# Reading a nanobody interface: a bacteriocin immunity protein

An aspartate near the end of a helix stands out on this face of the target, a bacteriocin immunity protein from Lactobacillaceae, setting a negative charge beside a patch of hydrophobic side chains. The binder is a nanobody, with binding loops CDR1, CDR2 and CDR3.

Target sequence: MNQTDIDREKAKNNIKKLLQQLDQTSARPAELLDIIDVLLQVYSKLDQTKEPAVLINHLINYLRSTALKGKLHFPPAEEKIIIELEILGQKAGINGNYLGGYNDKSQFYNIFEQVPYRK

Starting nanobody: EVQLVESGGGVVQPGGSLRLSCAASGFPLGLLSMYWYRQAAGIERELIASILISGSIEYVDSVKGRFTISRDNSENTMYLQMNSLRAEDTGLYYCARVLATIGGGLRVRPSDVDYWGQGTLVTVSS

Here is the predicted structure of the unmutated complex.
């Protein structure tokens, strides 16, 4: 019932909804597959983190940077969900920007986890 | 690390039943579309059933009415209940994970599969 638990559940629900929308996509370039990998990884990590807004801030920074690199365009239904996650990630403030590179997929994996290669 | 482990295969008489399981690890199974394939000797893997993230389910005509796909997200496991088994159902059964589909359902090619399980053998013989 605290705000952190509410934010965690909001994030998980929105990631699930985004994955459902992306499941309907006809073609998936490597950058989109990278984003899907990270969405799955973040969903799993959200139950373990003490700071869900920080993790979501990192997710959205990665998602936007990777989408720009791949020239990906999200339809309105997907963009709405991404914006809801973006608002949630903004609660992290300045602290959300300090834990890794915006475009580095490996930031979501510990040293014992394998980062999936796409392409 | 992503793994898919099939189990529940075995030898059964025609008309019998088996329940296959696909235990997933390394990802939440309910967040991706999941698929059952089978492979008889000397032929290519055949998609037989799908369950999408939305919960939508499709079957190929040859198993429709006899097989039921389901999932239990709390156990991170997908199932295939196979009833009224026939000799032509004999084969190696695989579960498969796919990140994307064209139109969903039964249009997934083997080349679209991200991870395969090891397979579980089903033999239908008298």
């Amino acid at each position: 019932m605290n705000q952190t638990d509410i934010d965690r559940e909001k994030a998980k629900n929105n990631i699930k909804k985004l994955l459902q929308q992306l499941d309907q996509t006809s073609a998936r370039p490597a950058e989109l597959l990278d984003i899907i990998d990270v969405l799955l990884q973040v969903y799993s990590k959200l139950d373990q983190t003490k700071e869900p807004a920080v993790l979501i801030n990192h997710l959205i920074n990665y998602l936007r940077s990777t989408a720009l690199k791949g020239k990906l365009h999200f339809p309105p239904a997907e963009e709405k969900i991404i914006i809801e996650l973006e608002i949630l990630g903004q609660k992290a403030g300045i602290n959300g920007n300090y834990l890794g590179g915006y475009n580095d997929k490996s930031q979501f994996y510990n040293i014992f986890e394998q980062v999936p290669y796409r392409k | 690390e992503v793994q898919l482990v099939e189990s529940g295969g075995g030898v059964v008489q025609p008309g019998g039943s088996l329940r296959l399981s696909c235990a997933a690890s390394g990802f939440p199974l309910g967040l991706l579309s999941m698929y059952w394939y089978r492979q008889a000797a000397g032929i290519e893997r055949e998609l037989i059933a799908s369950i999408l993230i939305s919960g939508s389910i499709e079957y190929v005509d040859s198993v429709k009415g006899r097989f039921t796909i389901s999932r239990d997200n709390s156990e991170n496991t997908m199932y295939l209940q196979m009833n009224s088994l026939r000799a032509e159902d004999t084969g190696l059964y695989y579960c498969a994970r796919v990140l994307a589909t064209i139109g969903g359902g039964l249009r997934v090619r083997p080349s679209d599969v991200d991870y395969w399980g090891q397979g579980t053998l089903v033999t239908v013989s008298s």

Nothing here is measured in a lab: every structure is predicted, and every effect is judged from the computed interface. Numbering is sequential along each chain, rather than by an antibody scheme. Each swap is made on the baseline, the best design so far.

## Round 1: L99W

Q: What happens when leucine 99 in CDR3 becomes tryptophan?

A: L99W scores below the baseline and is dropped. The leucine rests against target L33 and I36, and its backbone hydrogen-bonds to target R28. The variant cannot be placed reliably, perhaps because the double ring is too bulky.

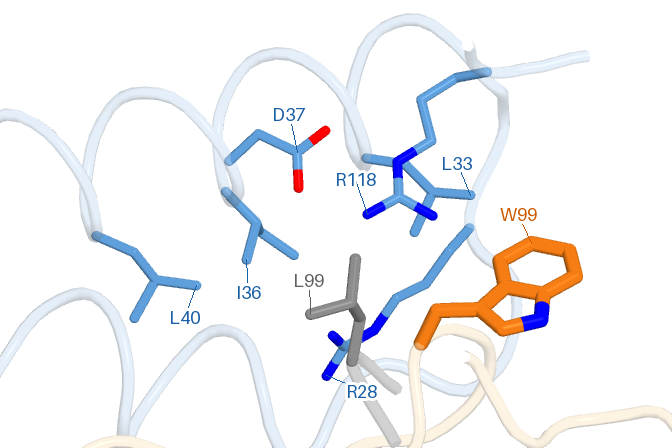
L99W overlaid on the earlier pose, with the old side chain gray, the new one orange and target residues, including R28, L33 and I36, blue. These views use one predicted model apiece and draw its polar contacts as dashes; only those that persist from model to model count as bonds in the text.

## Round 2: I102G

Q: How does glycine compare with isoleucine at CDR3 position 102?

A: I102G is predicted to boost binding greatly and becomes the baseline. The isoleucine leans on target S26, whereas the glycine makes backbone-to-backbone hydrogen bonds with target D23 and T25. Its neighbours T101 and G103 also gain backbone hydrogen bonds to D23. Lacking a side chain, glycine probably lets the loop bend close to the helix end.

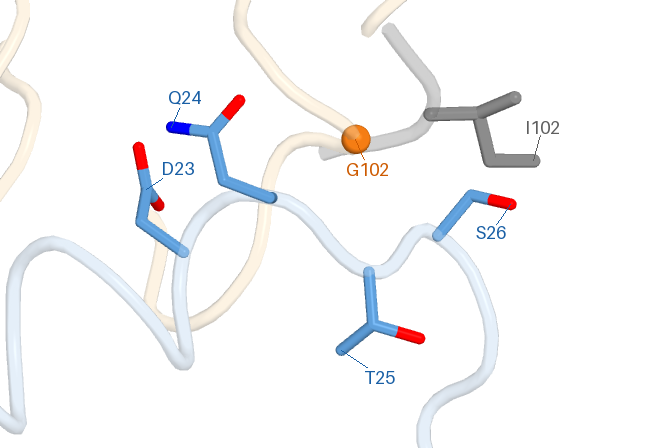
I102G beside target D23, T25 and S26.

## Round 3: S33H

Q: What follows from exchanging serine 33 in CDR1 for histidine?

A: S33H is predicted to be tolerated, scoring about level, and serine stays. A hydrogen bond to target D23 gives way to packing. Elsewhere, binder S54, A100 and T101 gain contacts with target Q20 or R28, while binder L31, I53 and T101 lose some with target L19 or D23. These shifts may cancel out.

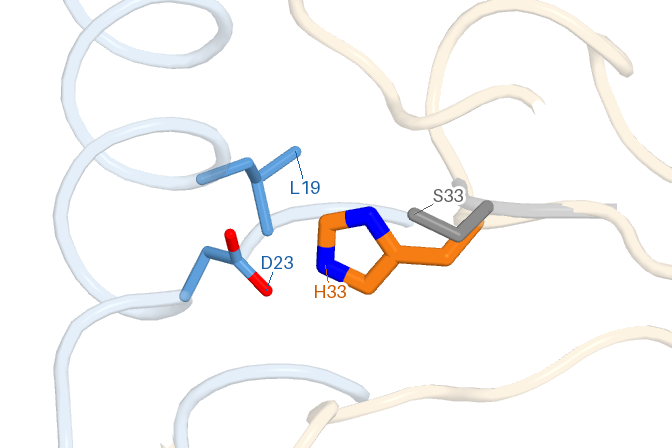
S33H beside target L19 and D23.

## Round 4: T101R

Q: What does arginine do in place of CDR3 threonine 101?

A: T101R underperforms in silico and is set aside. The threonine nestles against target D23, hydrogen-bonding through both backbone and side chain. Arginine only grazes target D23, T25 and R28. A short hydroxyl side chain seems to suit this aspartate better than a long one of opposite charge.

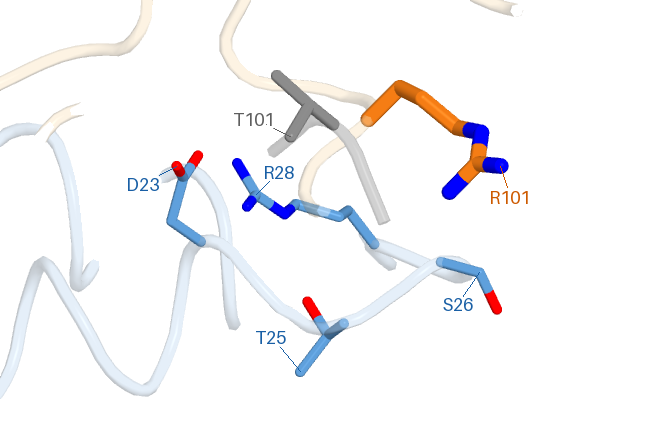
T101R with target D23, T25 and R28.

## Round 5: P28Y

Q: How does tyrosine fare in place of CDR1 proline 28?

A: P28Y scores about the same as the baseline, which keeps its proline. Both residues lie against target Y43. The tyrosine also reaches target S44 and hydrogen-bonds to target D47, but these additions at the edge of the site bring no clear predicted gain.

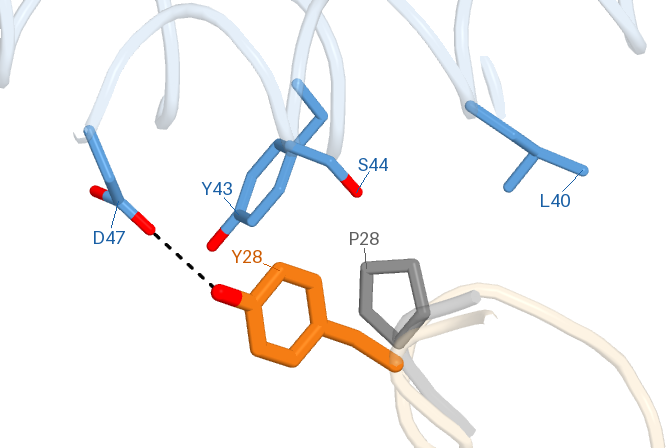
P28Y with target Y43, S44 and D47.

## Round 6: I53K

Q: What if isoleucine 53 in CDR2 becomes lysine?

A: I53K is expected to reduce affinity sharply and is dropped. The isoleucine fits against target L19, Q20 and D23, while the variant has no dependable pose. Lysine could in principle pair with the aspartate, but branched, nonpolar packing appears to matter more.

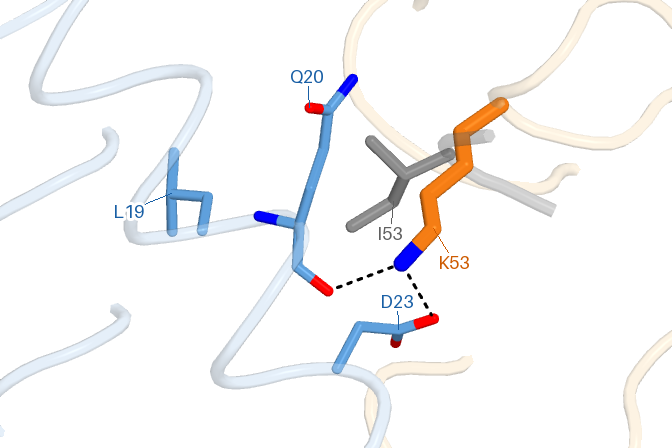
I53K near target L19, Q20 and D23.

## Round 7: R97N

Q: What is the effect of replacing CDR3 arginine 97 with asparagine?

A: R97N scores far below the baseline, so arginine stays. The arginine sits near target R118, a like charge, and asparagine makes no lasting contact. Binder F27 gains packing with target L40, and the contacts of binder A100, D112 and D114 with target R28 rearrange. Removing a repulsion would ordinarily help, and these contacts do not readily explain the drop.

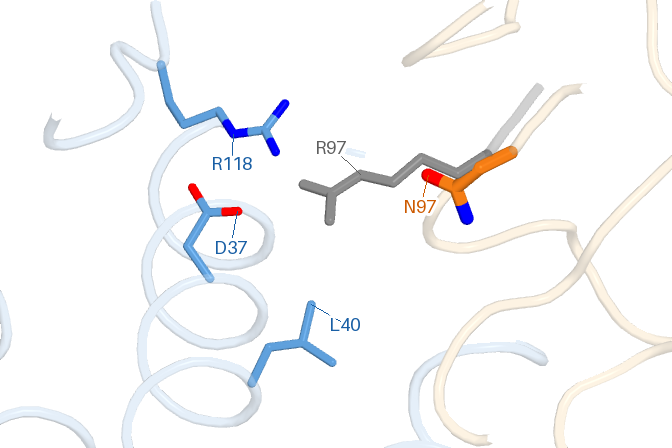
R97N near target D37, L40 and R118.

## Round 8: L32E

Q: How does glutamate compare with leucine at CDR1 position 32?

A: L32E is predicted to be severely damaging and is discarded. The leucine makes a hydrophobic contact with target L40, and with glutamate no convincing complex emerges. A likely cause is the cost of stripping water from a charge beside a nonpolar surface.

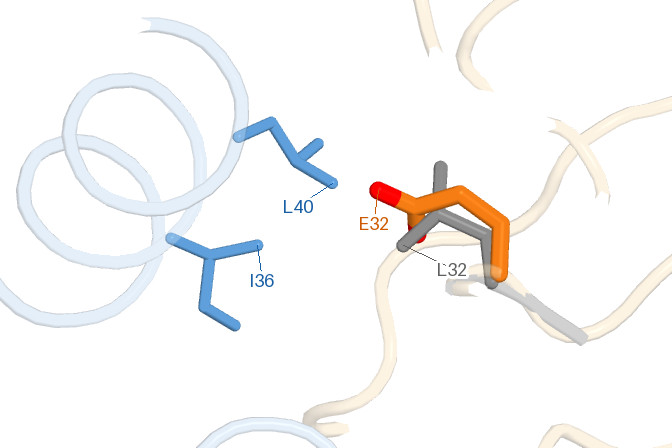
L32E overlaid on the earlier pose, with target I36 and L40.

## Round 9: L31H

Q: What happens when histidine replaces CDR1 leucine 31?

A: L31H underperforms heavily in silico, and leucine remains. The leucine sits among target K16, L19, L40 and Y43, whereas the variant's placement is uncertain. A flat, polar ring probably matches these largely hydrophobic surroundings poorly.

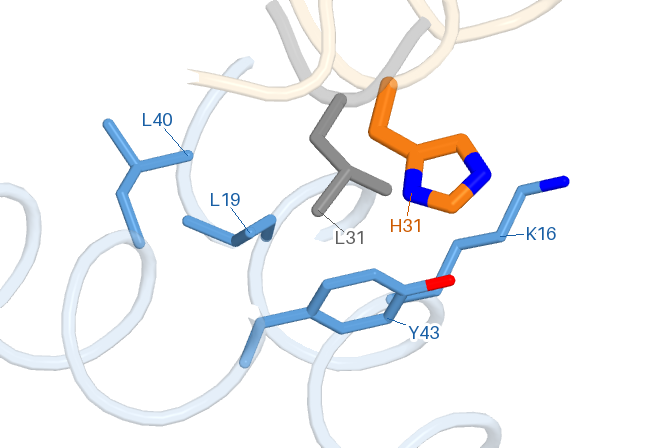
L31H overlaid on the earlier pose, among target K16, L19, L40 and Y43.

## Round 10: R97K

Q: How does lysine fare in place of CDR3 arginine 97?

A: R97K is predicted to diminish binding greatly and is not kept. Lysine, like arginine, lies near target R118. Binder D112 trades its salt bridge with target R28 for a backbone hydrogen bond, and binder P28 leaves target Y43. Positive charge alone seems insufficient, so arginine's length or flat tip may matter.

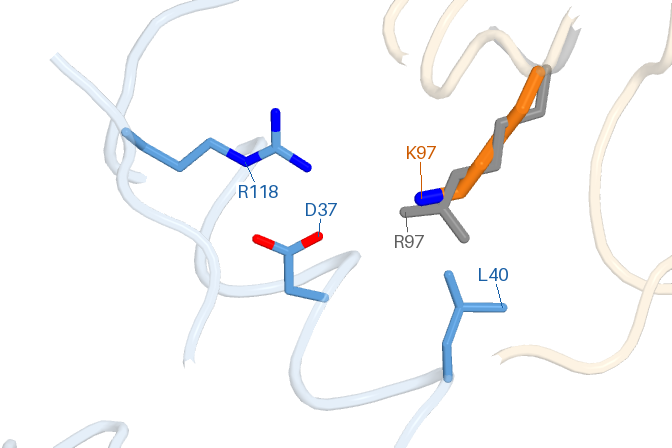
R97K near target D37, L40 and R118.

## Round 11: L31D

Q: What does aspartate do at CDR1 position 31?

A: L31D scores far below the baseline and is dropped. In place of leucine's snug fit among target K16, L19, L40 and Y43, there is no trustworthy pose, even with K16 as a possible charge partner. Together with histidine, this suggests that the position needs a nonpolar side chain.

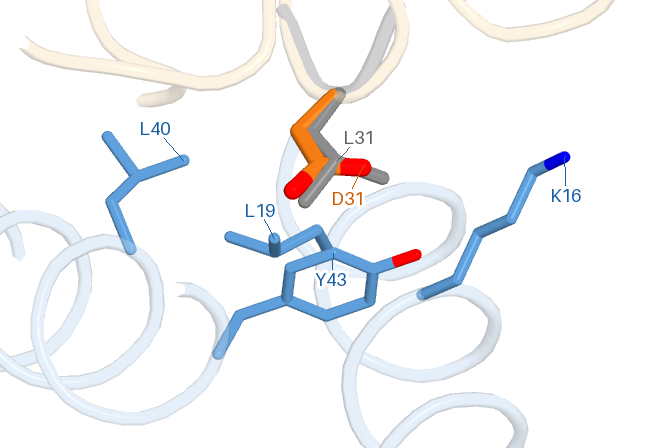
L31D overlaid on the earlier pose, among target K16, L19, L40 and Y43.

## Round 12: R97D

Q: What follows from turning CDR3 arginine 97 into aspartate?

A: R97D is expected to reduce affinity steeply, so the baseline stands. On paper, the swap turns repulsion from target R118 into attraction, yet the variant cannot be positioned with confidence. Simple charge matching does not account for this position.

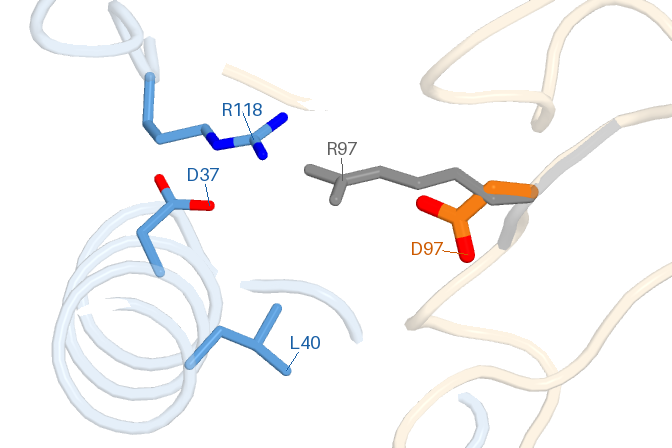
R97D overlaid on the earlier pose, near target D37, L40 and R118.

## Round 13: G102K

Q: What if glycine 102 in CDR3 becomes lysine?

A: G102K is predicted to be highly damaging, and glycine stays. Backbone hydrogen bonds with target D23 and T25 give way to contact with target S26, just where isoleucine rests in the starting design. Binder T101 and G103 also lose contacts with D23. Both larger residues seem to hold the loop away from the aspartate.

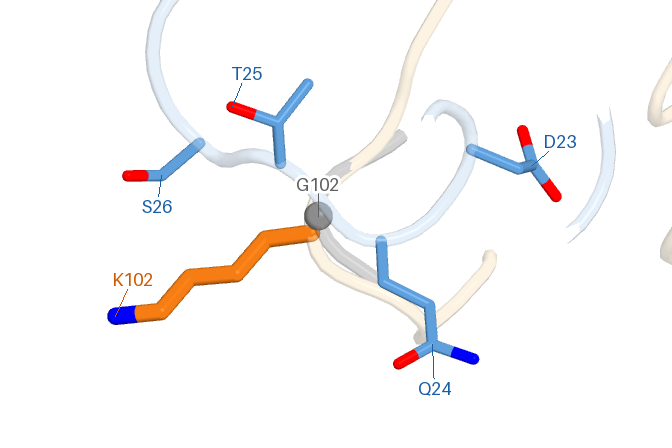
G102K beside target D23, T25 and S26.

## Round 14: R97V

Q: How does valine compare with arginine at CDR3 position 97?

A: R97V underperforms by a wide margin in silico and is discarded. Valine gives up the approach to target R118 and finds no stable partner. Binder D114 gains a salt bridge with target R28, while binder D112 stops packing there. Arginine may help to shape CDR3, though the contacts leave this unresolved.

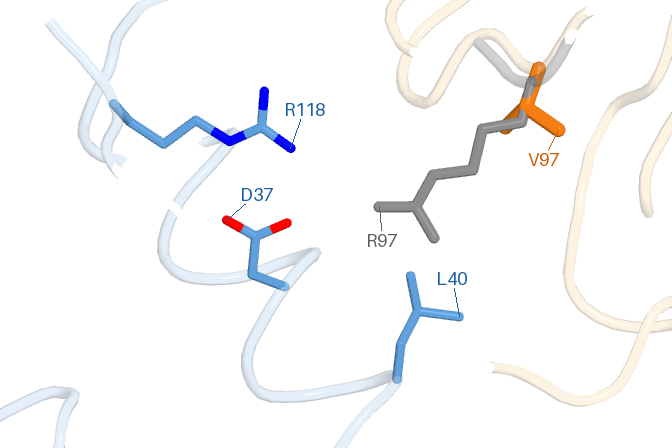
R97V near target D37, L40 and R118.

## Round 15: G103R

Q: What happens when arginine replaces CDR3 glycine 103?

A: G103R is predicted to diminish binding sharply and is set aside. The glycine shares a backbone hydrogen bond with target D23, whereas arginine has no consistent contact. Binder T101 also loses packing and a hydrogen bond with D23, suggesting that the side chain distorts the neighbouring loop.

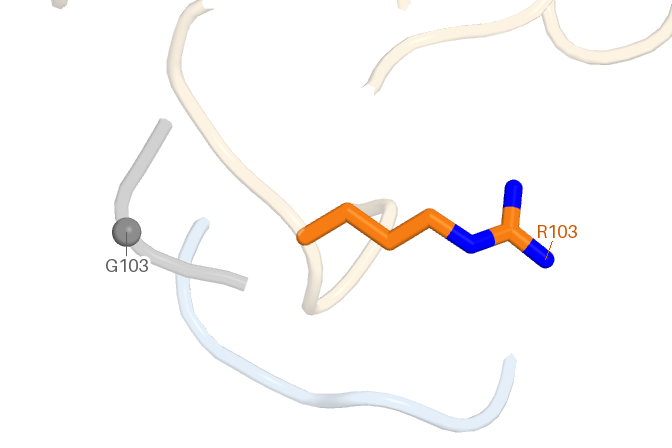
G103R with the old binder overlaid on the new pose and no target residue close enough to draw.

## Round 16: S54K

Q: What does lysine do in place of CDR2 serine 54?

A: S54K is predicted to be tolerated, with no clear change, so serine remains. The serine only brushes target Q20, while the longer lysine settles against it. This position is probably more exposed than binder position 53, letting the charge stay in water.

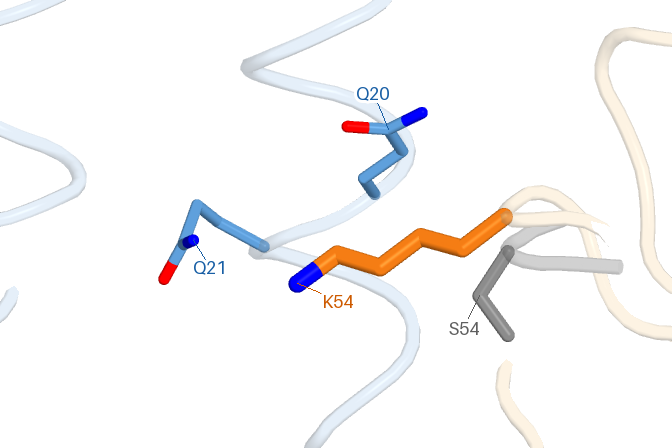
S54K beside target Q20 and Q21.

## Round 17: A100V

Q: How does valine fare in place of CDR3 alanine 100?

A: A100V is expected to enhance affinity and becomes the baseline. Valine keeps alanine's packing against target T25 and its backbone hydrogen bond to target R28, and also reaches target D23. Binder G102 loses its backbone bond with T25, and binder G103 its bond with D23. The fuller packing apparently outweighs those losses.

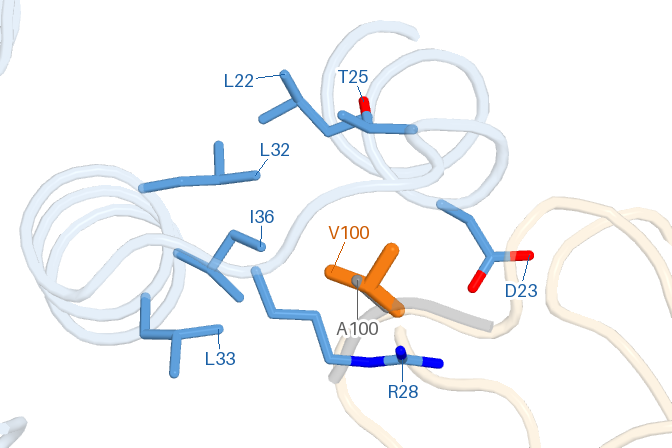
A100V among target L22, D23, T25, R28 and I36.

## The resulting design

The best design overall carries I102G and A100V, and it scores far above the start.

Final nanobody: EVQLVESGGGVVQPGGSLRLSCAASGFPLGLLSMYWYRQAAGIERELIASILISGSIEYVDSVKGRFTISRDNSENTMYLQMNSLRAEDTGLYYCARVLVTGGGGLRVRPSDVDYWGQGTLVTVSS

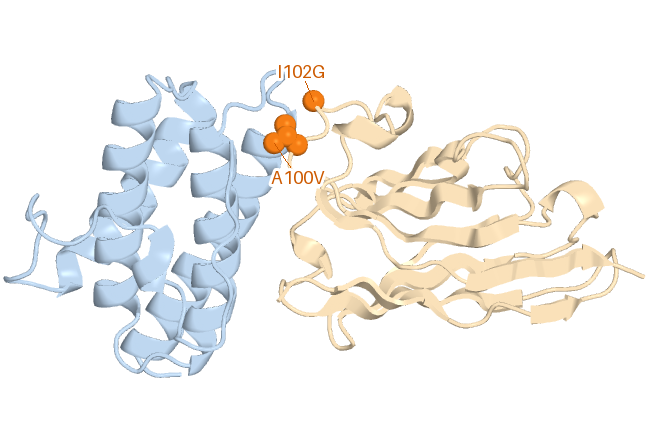
The final complex, with the target pale blue, the binder pale orange and the changes I102G and A100V as orange spheres.

## What this target wants from a binder

Around target D23, the predictions favor a close-fitting CDR3 built from small residues: valine at 100 for packing, threonine at 101 for hydrogen bonds, and glycines at 102 and 103, probably for backbone freedom. Long side chains at 101 to 103 are best avoided.

Across the target's helices, they favor aliphatic side chains. Binder L31 and L32 meet target L40, binder I53 meets target L19, and binder L99 meets target L33 and I36. The polar or charged swaps at 31, 32 and 53 are strongly disfavored, and tryptophan at 99 is disfavored less severely.

Among the charges, binder D112 and D114 form modelled salt bridges with target R28 and R118 respectively, though no swap tests them. The predictions also favor keeping binder R97 despite its like-charged neighbour, since asparagine, lysine, aspartate and valine all score far below it. Binder positions 28, 33 and 54 each accept the swap tried, but added contacts there bring no clear predicted advantage.